Minibinder variants against a Thoeris anti-defense 2-like protein

The target is a Thoeris anti-defense 2-like domain-containing protein from Lachnospiraceae.

Target sequence: MFFKEAYEALKQGADIKRPSWKGFWRKENGTIVMYCKDGSKVPFMETECIFVDIGHMMADDWEIIDGDSVTGLNVSTFTFGEAVSRLKRGQRVTRKGWNGKGLFVVYQKGYPEGIPCNKQTAAAWGMNEGDLFRCEPYLQINTVDGSHAMWVPSIRDVLAEDWKVVE

Starting binder sequence: GRERAIRYFTDFLEVLAESGNLDALADGVRELLKRWGVNEPVDEYTPDQVFLRFQILMKETWAQ

Structure prediction before any mutation:
């Protein structure tokens, strides 16, 4: 399709690409963000050479895609809401801003029907070893020292949009 | 500011979407530059000079 039609779709929340691209363009915060094959996200306002982008806009081979389904791009960052959805599907999530320190979050479904408690749990809760102990779902984080800790998101984590899947 | 830069960029995209070639796009951008108060002889600019001038205005407005 010509750019005119692709741009109307972009304004309605579609992602658009040319056939040879691994990347795509998406409208975010009132501007076009270029999702590049090297994993960078470049707002159009920050482009180094507008002439290249104008050349693309003159093309007639634009396609509408779902950019979230594109694999192999390091631009699969998402909101905390999507992070929770992926966690519940058994994926591990991290933030890009955690800078590869080995931090990642996991979802533990718990034991809603119960599990026989061990000696440690029985002592802590005033139960007998082997009594059924029910536990609700929870999140854990792999800490920088390799420990697994209970995790509660901060407000910054909840509002963050740099969540991504670990490997 | 950034809000103004986004408005200028949006106007540029609307002109580009209605343009069938680079000369038509350059003509539309010359009119936008005049509307935005660029007091320069933009009618004498080549298309490349028009696009470069637009990019400079965008970056300056974005940085404000």
């Amino acid at each position: 399709m010509f750019f005119k039609e692709a741009y109307e779709a972009l304004k309605q929340g579609a992602d658009i690409k040319r056939p040879s691209w691994k990347g795509f363009w998406r409208k975010e915060n009132g501007t076009i963000v270029m999702y590049c094959k090297d994993g960078s996200k470049v707002p159009f306002m920050e482009t180094e050479c507008i002439f290249v982008d104008i050349g693309h806009m003159m093309a007639d081979d634009w396609e509408i895609i779902d950019g979230d389904s594109v694999t192999g791009l390091n631009v699969s960052t998402f909101t905390f809401g999507e992070a929770v959805s992926r966690l519940k599907r058994g994926q591990r999530v991290t933030r890009k801003g955690w800078n590869g320190k080995g931090l990642f979050v996991v979802y533990q479904k718990g034991y809603p029907e119960g599990i026989p408690c061990n000696k440690q749990t029985a002592a802590a809760w005033g139960m007998n070893e082997g009594d059924l102990f029910r536990c609700e779902p929870y999140l854990q984080i792999n800490t920088v020292d390799g420990s697994h800790a209970m995790w509660v998101p901060s407000i910054r984590d909840v509002l963050a949009e740099d969540w991504k899947v670990v490997e | 500011g950034r809000e103004r830069a986004i408005r200028y960029f949006t106007d540029f995209l609307e002109v580009l979407a209605e343009s069938g070639n680079l000369d038509a796009l350059a003509d539309g951008v010359r009119e936008l530059l005049k509307r935005w108060g660029v007091n320069e002889p933009v009618d004498e600019y080549t298309p490349d000079q028009v696009f470069l001038r637009f990019q400079i205005l965008m970056k300056e407005t974005w940085a404000q």

Every structure and every change in binding described here is a computed prediction, and none has been measured.

The first step puts tryptophan in place of Leu13, a residue in the binder's first helix that rests against target Phe3, Tyr7, Ile32 and Met57. With this substitution, the binder is predicted to hold the target less firmly. The model finds no reliable placement for it, perhaps because the double ring is too large for that hydrophobic pocket. The starting design remains the baseline.

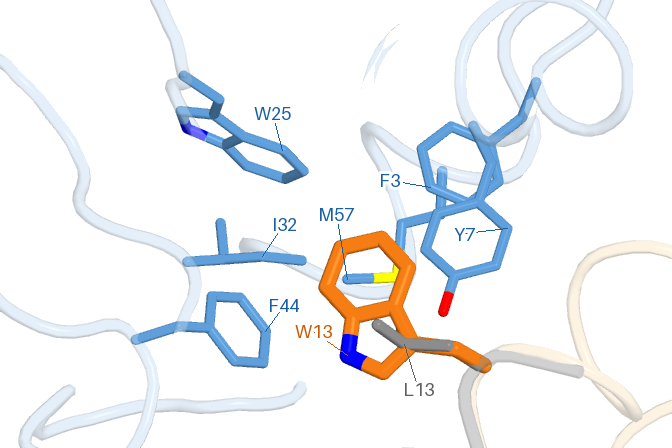
Tryptophan in place of Leu13 near target Phe3, Tyr7, Ile32 and Met57, with the old side chain gray, the new one orange and target residues blue. Dashes in these pictures mark polar contacts in a single prediction; the description keeps to bonds found in a majority of the models.

The next step combines alanine in place of Phe9, proline in place of Leu16 and alanine in place of Arg53. In the first helix, Phe9 touches target Ile32, Phe44 and Met45, and Leu16 touches target Phe3 and Met57; Arg53, in the third helix, has no lasting contact. This binder falls far short of the baseline in the prediction and is dropped. Its position on the target is uncertain. Proline, which breaks a helix's backbone hydrogen bonding, is a plausible cause, though the three effects cannot be separated.

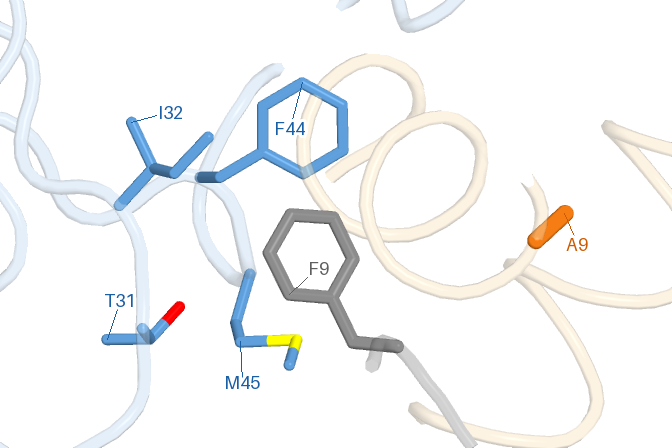
Alanine in place of Phe9, overlaid on the earlier pose beside target Ile32, Phe44 and Met45.

Leucine in place of the binder's Met58 alters a third-helix residue that lies against target Met45. The mutant should bind about as well as the baseline, which stays as it is. Leucine meets the same target residue, so one medium-sized hydrophobic side chain seems able to stand in for another.

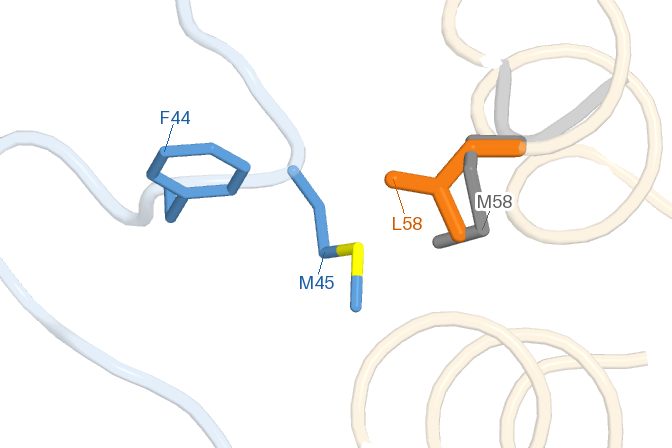
Leucine in place of binder Met58, with target Phe44 and Met45.

Another step brings alanine in place of Phe9, aspartate in place of Thr10 and leucine in place of Thr61. Phe9 sits against target Ile32, Phe44 and Met45, Thr10 grazes target Tyr7, and Thr61 in the third helix has no regular partner. Predicted affinity is greatly improved, and this variant becomes the baseline. Ala9 still meets target Phe44 and Met45, Asp10 only grazes target Tyr7, and Leu61 makes no lasting contact. Elsewhere, binder Ile6, Phe12 and Glu18 gain packing against target Met45, Phe44 and Lys4, respectively. Removing the bulky ring may let the first helix settle closer, but no single substitution can take the credit.

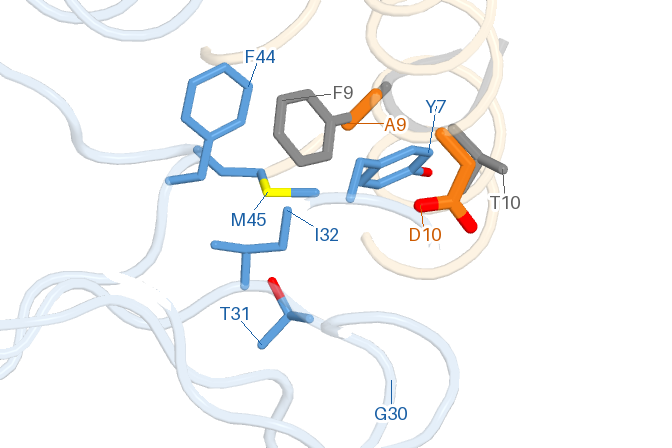
Alanine in place of Phe9 and aspartate in place of Thr10, with target Tyr7, Ile32, Phe44 and Met45.

Threonine in place of Asp10 then restores the original residue at a position that just reaches target Tyr7. The modelled interface becomes stronger, and the substitution joins the baseline. Thr10 lightly touches target Tyr7 and Gly30. Binder Glu14 gains a hydrogen bond to target Tyr7, and binder Gln55 gains one to the backbone of target Ile50, while Ala9 loses its contact with target Met45. A neutral side chain is probably easier to shield from water here than a charged one. The previous gain therefore seems to come from Ala9, Leu61 or both.

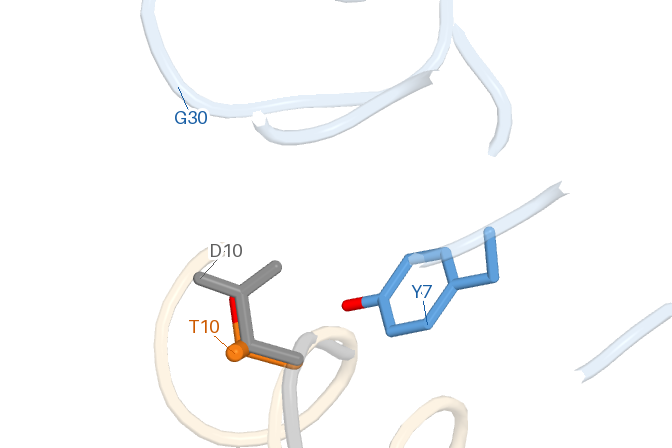
Threonine in place of Asp10, with target Tyr7 and Gly30.

Next the binder takes proline in place of Leu22, alanine in place of Glu31 and leucine in place of Met58. In its second helix, Leu22 touches target Met58 and Glu31 has no steady partner, while its own Met58 now lies against target Phe44 and Met45. Binding is predicted to be severely impaired, so the baseline stands. No dependable bound structure emerges. Distortion of the second helix by proline is a reasonable suspect, since Leu58 alone is tolerated in the starting design.

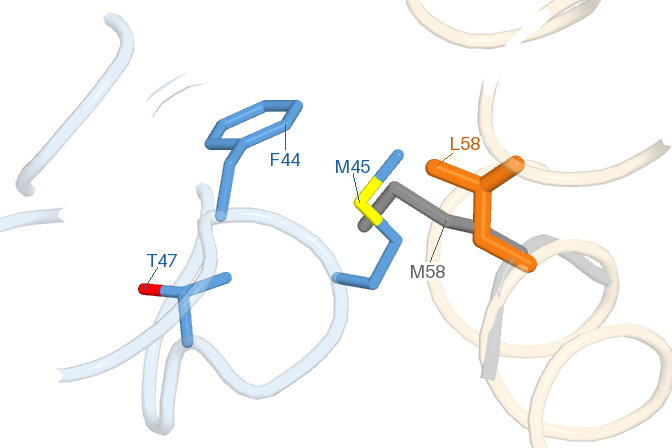
Leucine in place of binder Met58, overlaid on the earlier pose beside target Phe44, Met45 and Thr47.

Valine in place of Gln55 changes a third-helix residue that leans on target Ile50 and hydrogen bonds to the backbone of target Thr47, Glu48 and Ile50. With valine, the binder is expected to hold the target far less firmly, and Gln55 stays. The model cannot place the variant with confidence. Valine's short, nonpolar side chain cannot make those hydrogen bonds, which likely anchor the helix to the target's loop.

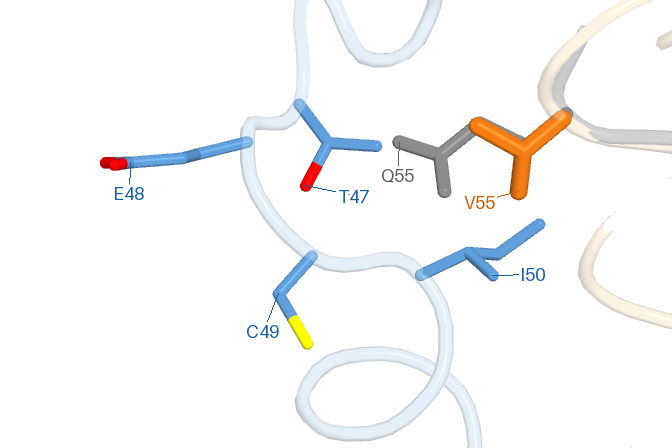
Valine in place of Gln55, overlaid on the earlier pose beside target Thr47, Glu48, Cys49 and Ile50.

In the first helix, valine goes in place of Glu14, which forms a salt bridge with target Lys11, hydrogen bonds to target Tyr7 and lies near the like charge of target Glu8. This binder is predicted to underperform the baseline by a wide margin and is set aside. It has no well-defined position on the target. The two polar interactions apparently outweigh any repulsion from target Glu8.

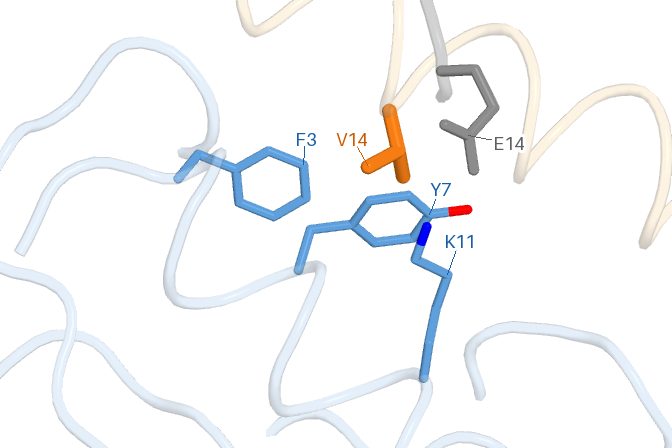
Valine in place of Glu14, overlaid on the earlier pose beside target Phe3, Tyr7 and Lys11.

The following step gives the binder alanine in place of Leu16, proline in place of Leu22 and leucine in place of Met58. The first of these old residues touches target Phe3 and Met57, the second target Met58, and the third target Phe44 and Met45. The mutant should bind about as avidly as the baseline, which is retained. It docks differently, however, with Ala16 on target Phe3, Pro22 on target Phe2, and Leu58 on target Phe51 and Ile54. These other hydrophobic contacts may compensate, so the tie does not show that the substitutions suit the original arrangement.

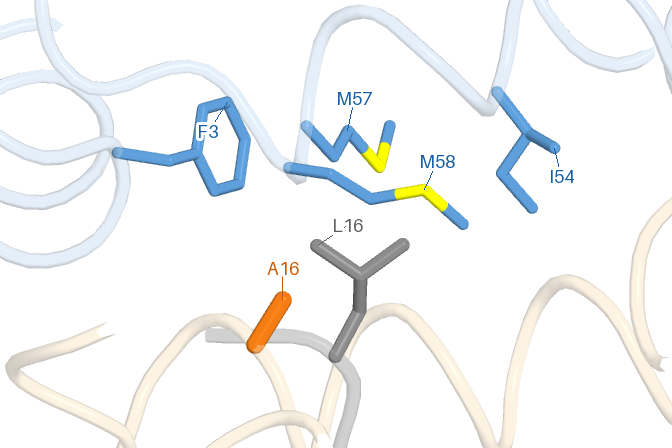
Alanine in place of Leu16, with target Phe3, Ile54, Met57 and Met58.

Alanine in place of Leu16 is then tried alone, shortening the side chain that meets target Phe3 and Met57. Computed affinity is improved, and Ala16 enters the baseline. It only brushes target Phe3, Met57 and Met58, and binder Leu25 loses touch with target Met58. In exchange, binder Phe12 reaches target Met57, and binder Ala17 settles on target Phe3 and Tyr7. The smaller residue probably lets its neighbours fit more closely.

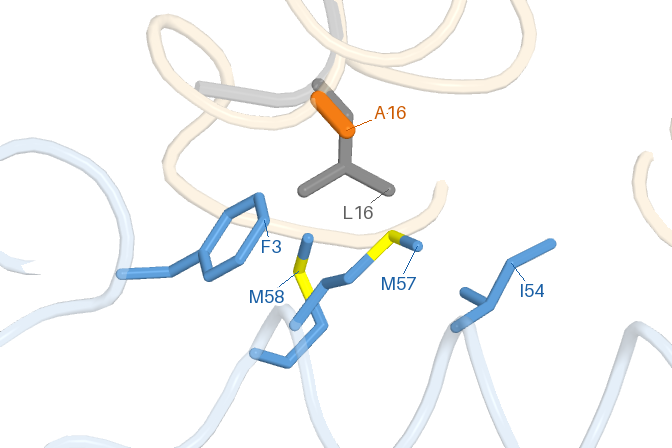
Alanine in place of Leu16, beside target Phe3, Ile54, Met57 and Met58.

On this baseline, proline goes in place of Leu22, the second-helix contact with target Met58. The predicted interface becomes much weaker, and Leu22 is kept. The binder again docks differently, with Pro22 against target Phe2. No variant with this proline clearly retains the original pose, which suggests that it disturbs the second helix or its packing. The contacts do not fully explain why the cost varies.

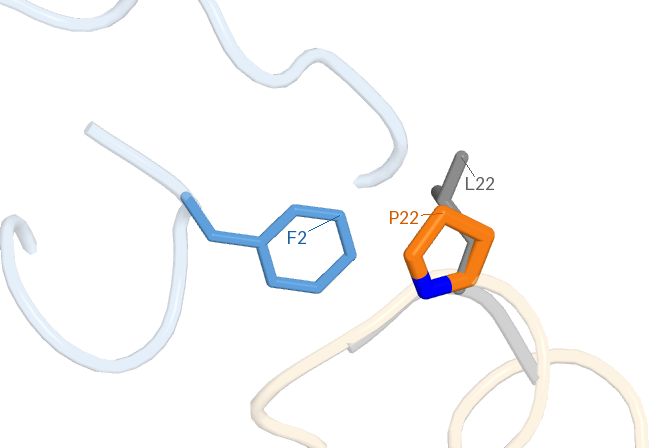
Proline in place of Leu22 near target Phe2, with the old binder overlaid on the new pose.

Asparagine in place of Trp62 changes a third-helix residue that covers target Pro43, Met45 and Glu46 and hydrogen bonds to that glutamate. Modelled binding is greatly impaired, and the substitution is dropped. Asn62 scarcely reaches target Met45, the binder shifts, and its Lys59 loses a hydrogen bond to the backbone of target Thr47. The broad indole ring likely holds this end of the helix against the target's loop.

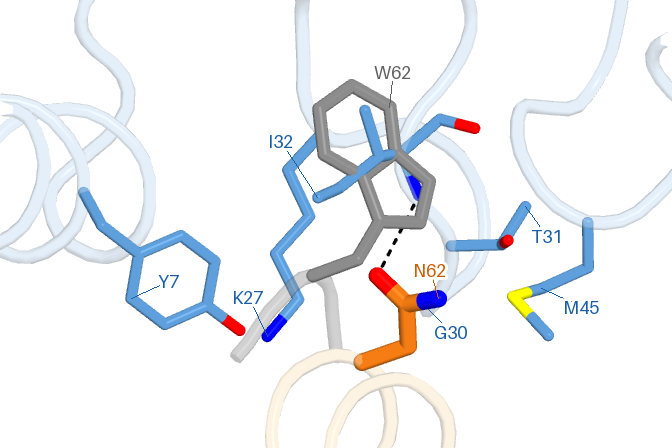
Asparagine in place of Trp62, with the old binder overlaid on the new pose and target Tyr7, Lys27, Ile32 and Met45 drawn.

Tryptophan goes in place of Glu18, a first-helix residue that lies along target Lys4 and forms a salt bridge with it. The binder is predicted to hold the target far less firmly, so Glu18 stays. No trustworthy pose is found. The lost charge pairing, the added bulk or both may be responsible.

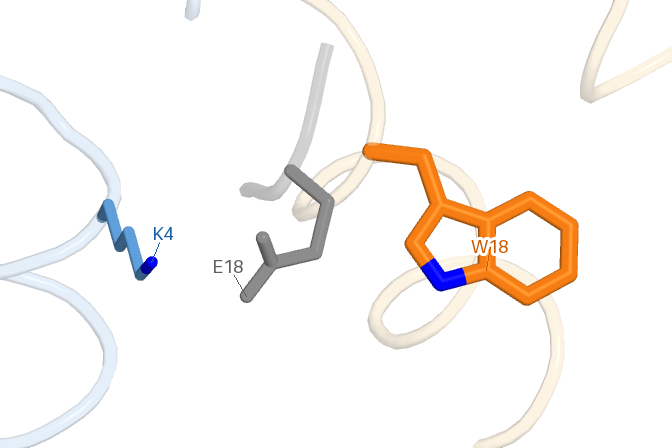
Tryptophan in place of Glu18, overlaid on the earlier pose beside target Lys4.

Leucine in place of Ala5 enlarges a first-helix residue that just grazes target Met45. This binder underperforms the baseline in the prediction and is not kept. Leu5 and binder Ile6 now rest on target Met45, while binder Phe12 and Leu13 reach target Ile50 and Phe44, respectively. However, binder Lys59 loses its hydrogen bond to target Thr47, and Trp62 loses its contact with target Pro43 and its hydrogen bond to target Glu46. The extra packing seems to cost more valuable third-helix interactions.

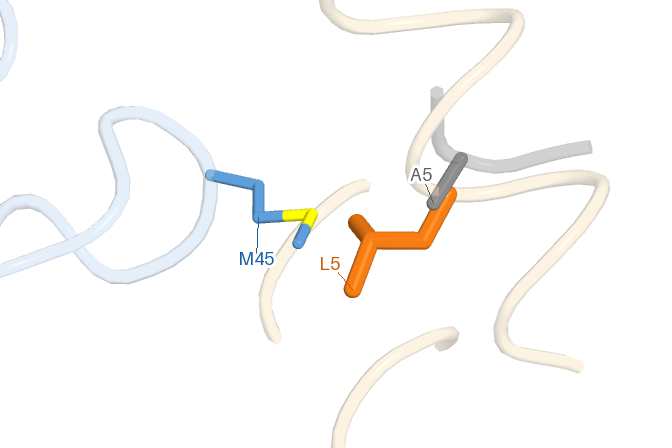
Leucine in place of Ala5, with target Met45.

Further along the first helix, phenylalanine goes in place of Ala17, which sits on target Phe3 and Tyr7. The mutant should bind much less avidly than the baseline, and alanine stays. Phe17 lies against target Lys4, Tyr7 and Glu8, and binder Glu18 loses its packing on target Lys4. The ring probably cannot fit where the methyl group sits and crowds the charged patch next to it.

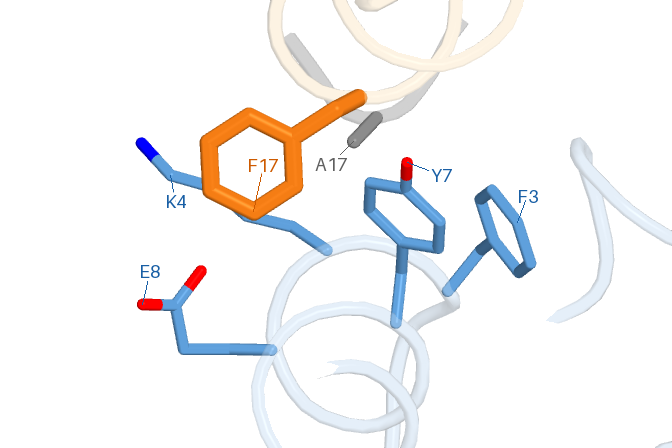
Phenylalanine in place of Ala17, with target Phe3, Lys4, Tyr7 and Glu8.

The binder next takes phenylalanine in place of Leu13, arginine in place of Lys34 and leucine in place of Met58. Leu13 touches target Tyr7, Ile32 and Met57, Lys34 in the second helix has no lasting contact, and binder Met58 touches target Phe44 and Met45. Predicted affinity is essentially unchanged, and the baseline stands. Phe13 keeps the leucine's partners and adds target Phe44, Leu58 keeps the methionine's, and Arg34 gains none. Binder Ala17 reaches target Lys4, but Ala9 leaves target Phe44 and Gln55 loses its bonds to target Glu48 and Ile50. The gains and losses may cancel.

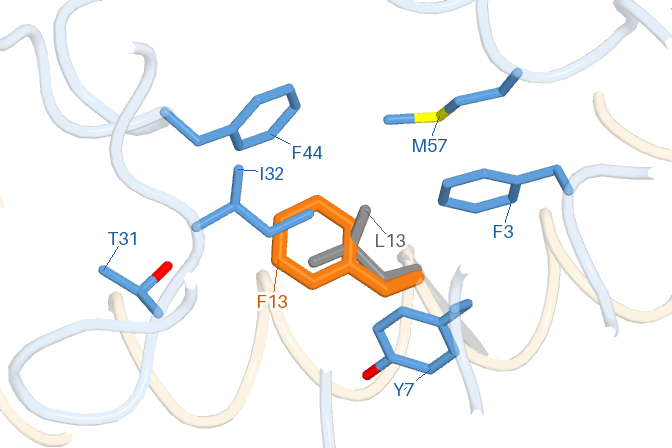
Phenylalanine in place of Leu13, with target Tyr7, Ile32, Phe44 and Met57.

Valine in place of Leu22 shortens the side chain resting on target Met58. The modelled interface is neither clearly stronger nor weaker, so leucine remains. Val22 only skims target Ile54 and Met58, while binder Phe12 picks up target Ile50. Close packing here appears dispensable, which suggests that proline's effect at this position comes through the backbone.

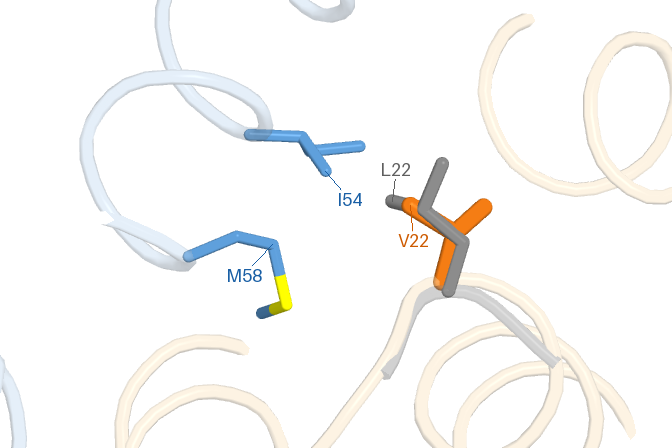
Valine in place of Leu22, with target Ile54 and Met58.

Tyrosine in place of Leu13 revisits the pocket lined by target Tyr7, Ile32 and Met57. Binding is predicted to be severely impaired, and Leu13 is kept. The variant cannot be placed reliably. Since a variant with phenylalanine here is tolerated, the likely problem is tyrosine's hydroxyl, which adds length and polarity in a hydrophobic site.

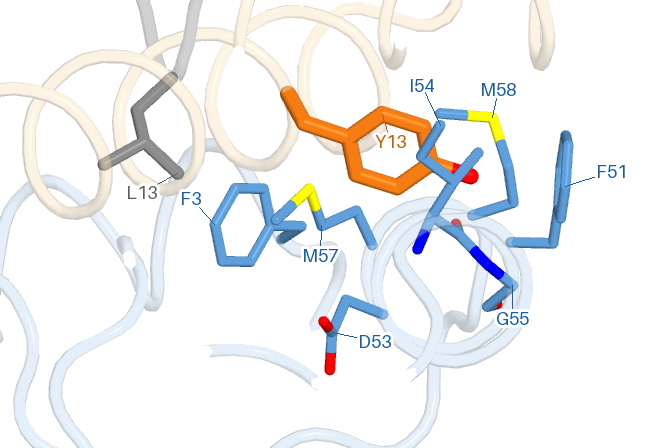
Tyrosine in place of Leu13, overlaid on the earlier pose with target Phe3, Phe51, Ile54, Met57 and Met58 drawn.

The best design overall carries alanine in place of Phe9, alanine in place of Leu16 and leucine in place of Thr61. It is predicted to bind far better than the start, and its interface is modelled with confidence.

Final binder sequence: GRERAIRYATDFLEVAAESGNLDALADGVRELLKRWGVNEPVDEYTPDQVFLRFQILMKELWAQ

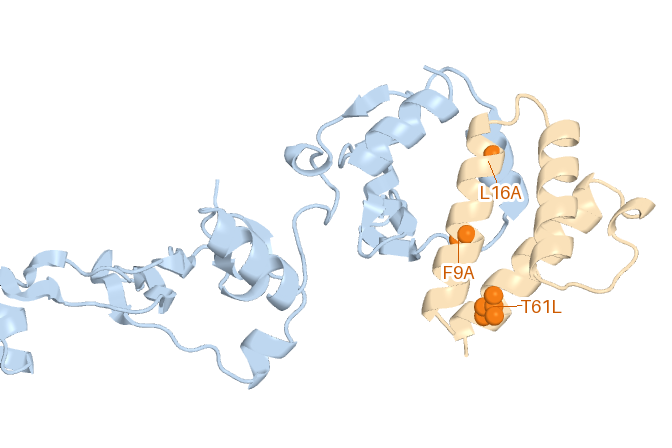
The whole final complex, with the target pale blue, the binder pale orange and the side chains that differ from the start as orange spheres.

The predictions favor a first helix that mixes hydrophobic anchors with small side chains. Binder Phe12 lies on target Phe44, Ile54 and Met57, and Leu13 fills the pocket at target Tyr7, Ile32 and Met57, where phenylalanine also seems acceptable. Alanine is preferred over the larger residues tried at binder positions 5, 16 and 17, and possibly at 9, although that change is never separated from Leu61. Glutamates at binder positions 14 and 18 pair with target Lys11 and Lys4.

In the third helix, the predictions favor glutamine at 55 for hydrogen bonds to the target's backbone and tryptophan at 62 to cover target Pro43, Met45 and Glu46. Binder position 58 accepts methionine or leucine, and position 22 in the second helix accepts leucine or valine. Binder Leu25, Asp48, Phe51 and Phe54 cover the patch formed by target Ile50, Phe51 and Ile54, but like Phe12 and Lys59 they are never varied. The changes to avoid are proline within the helices, tryptophan or tyrosine at position 13, hydrophobic replacements for the polar anchors, and added bulk where the first helix already lies close to the target.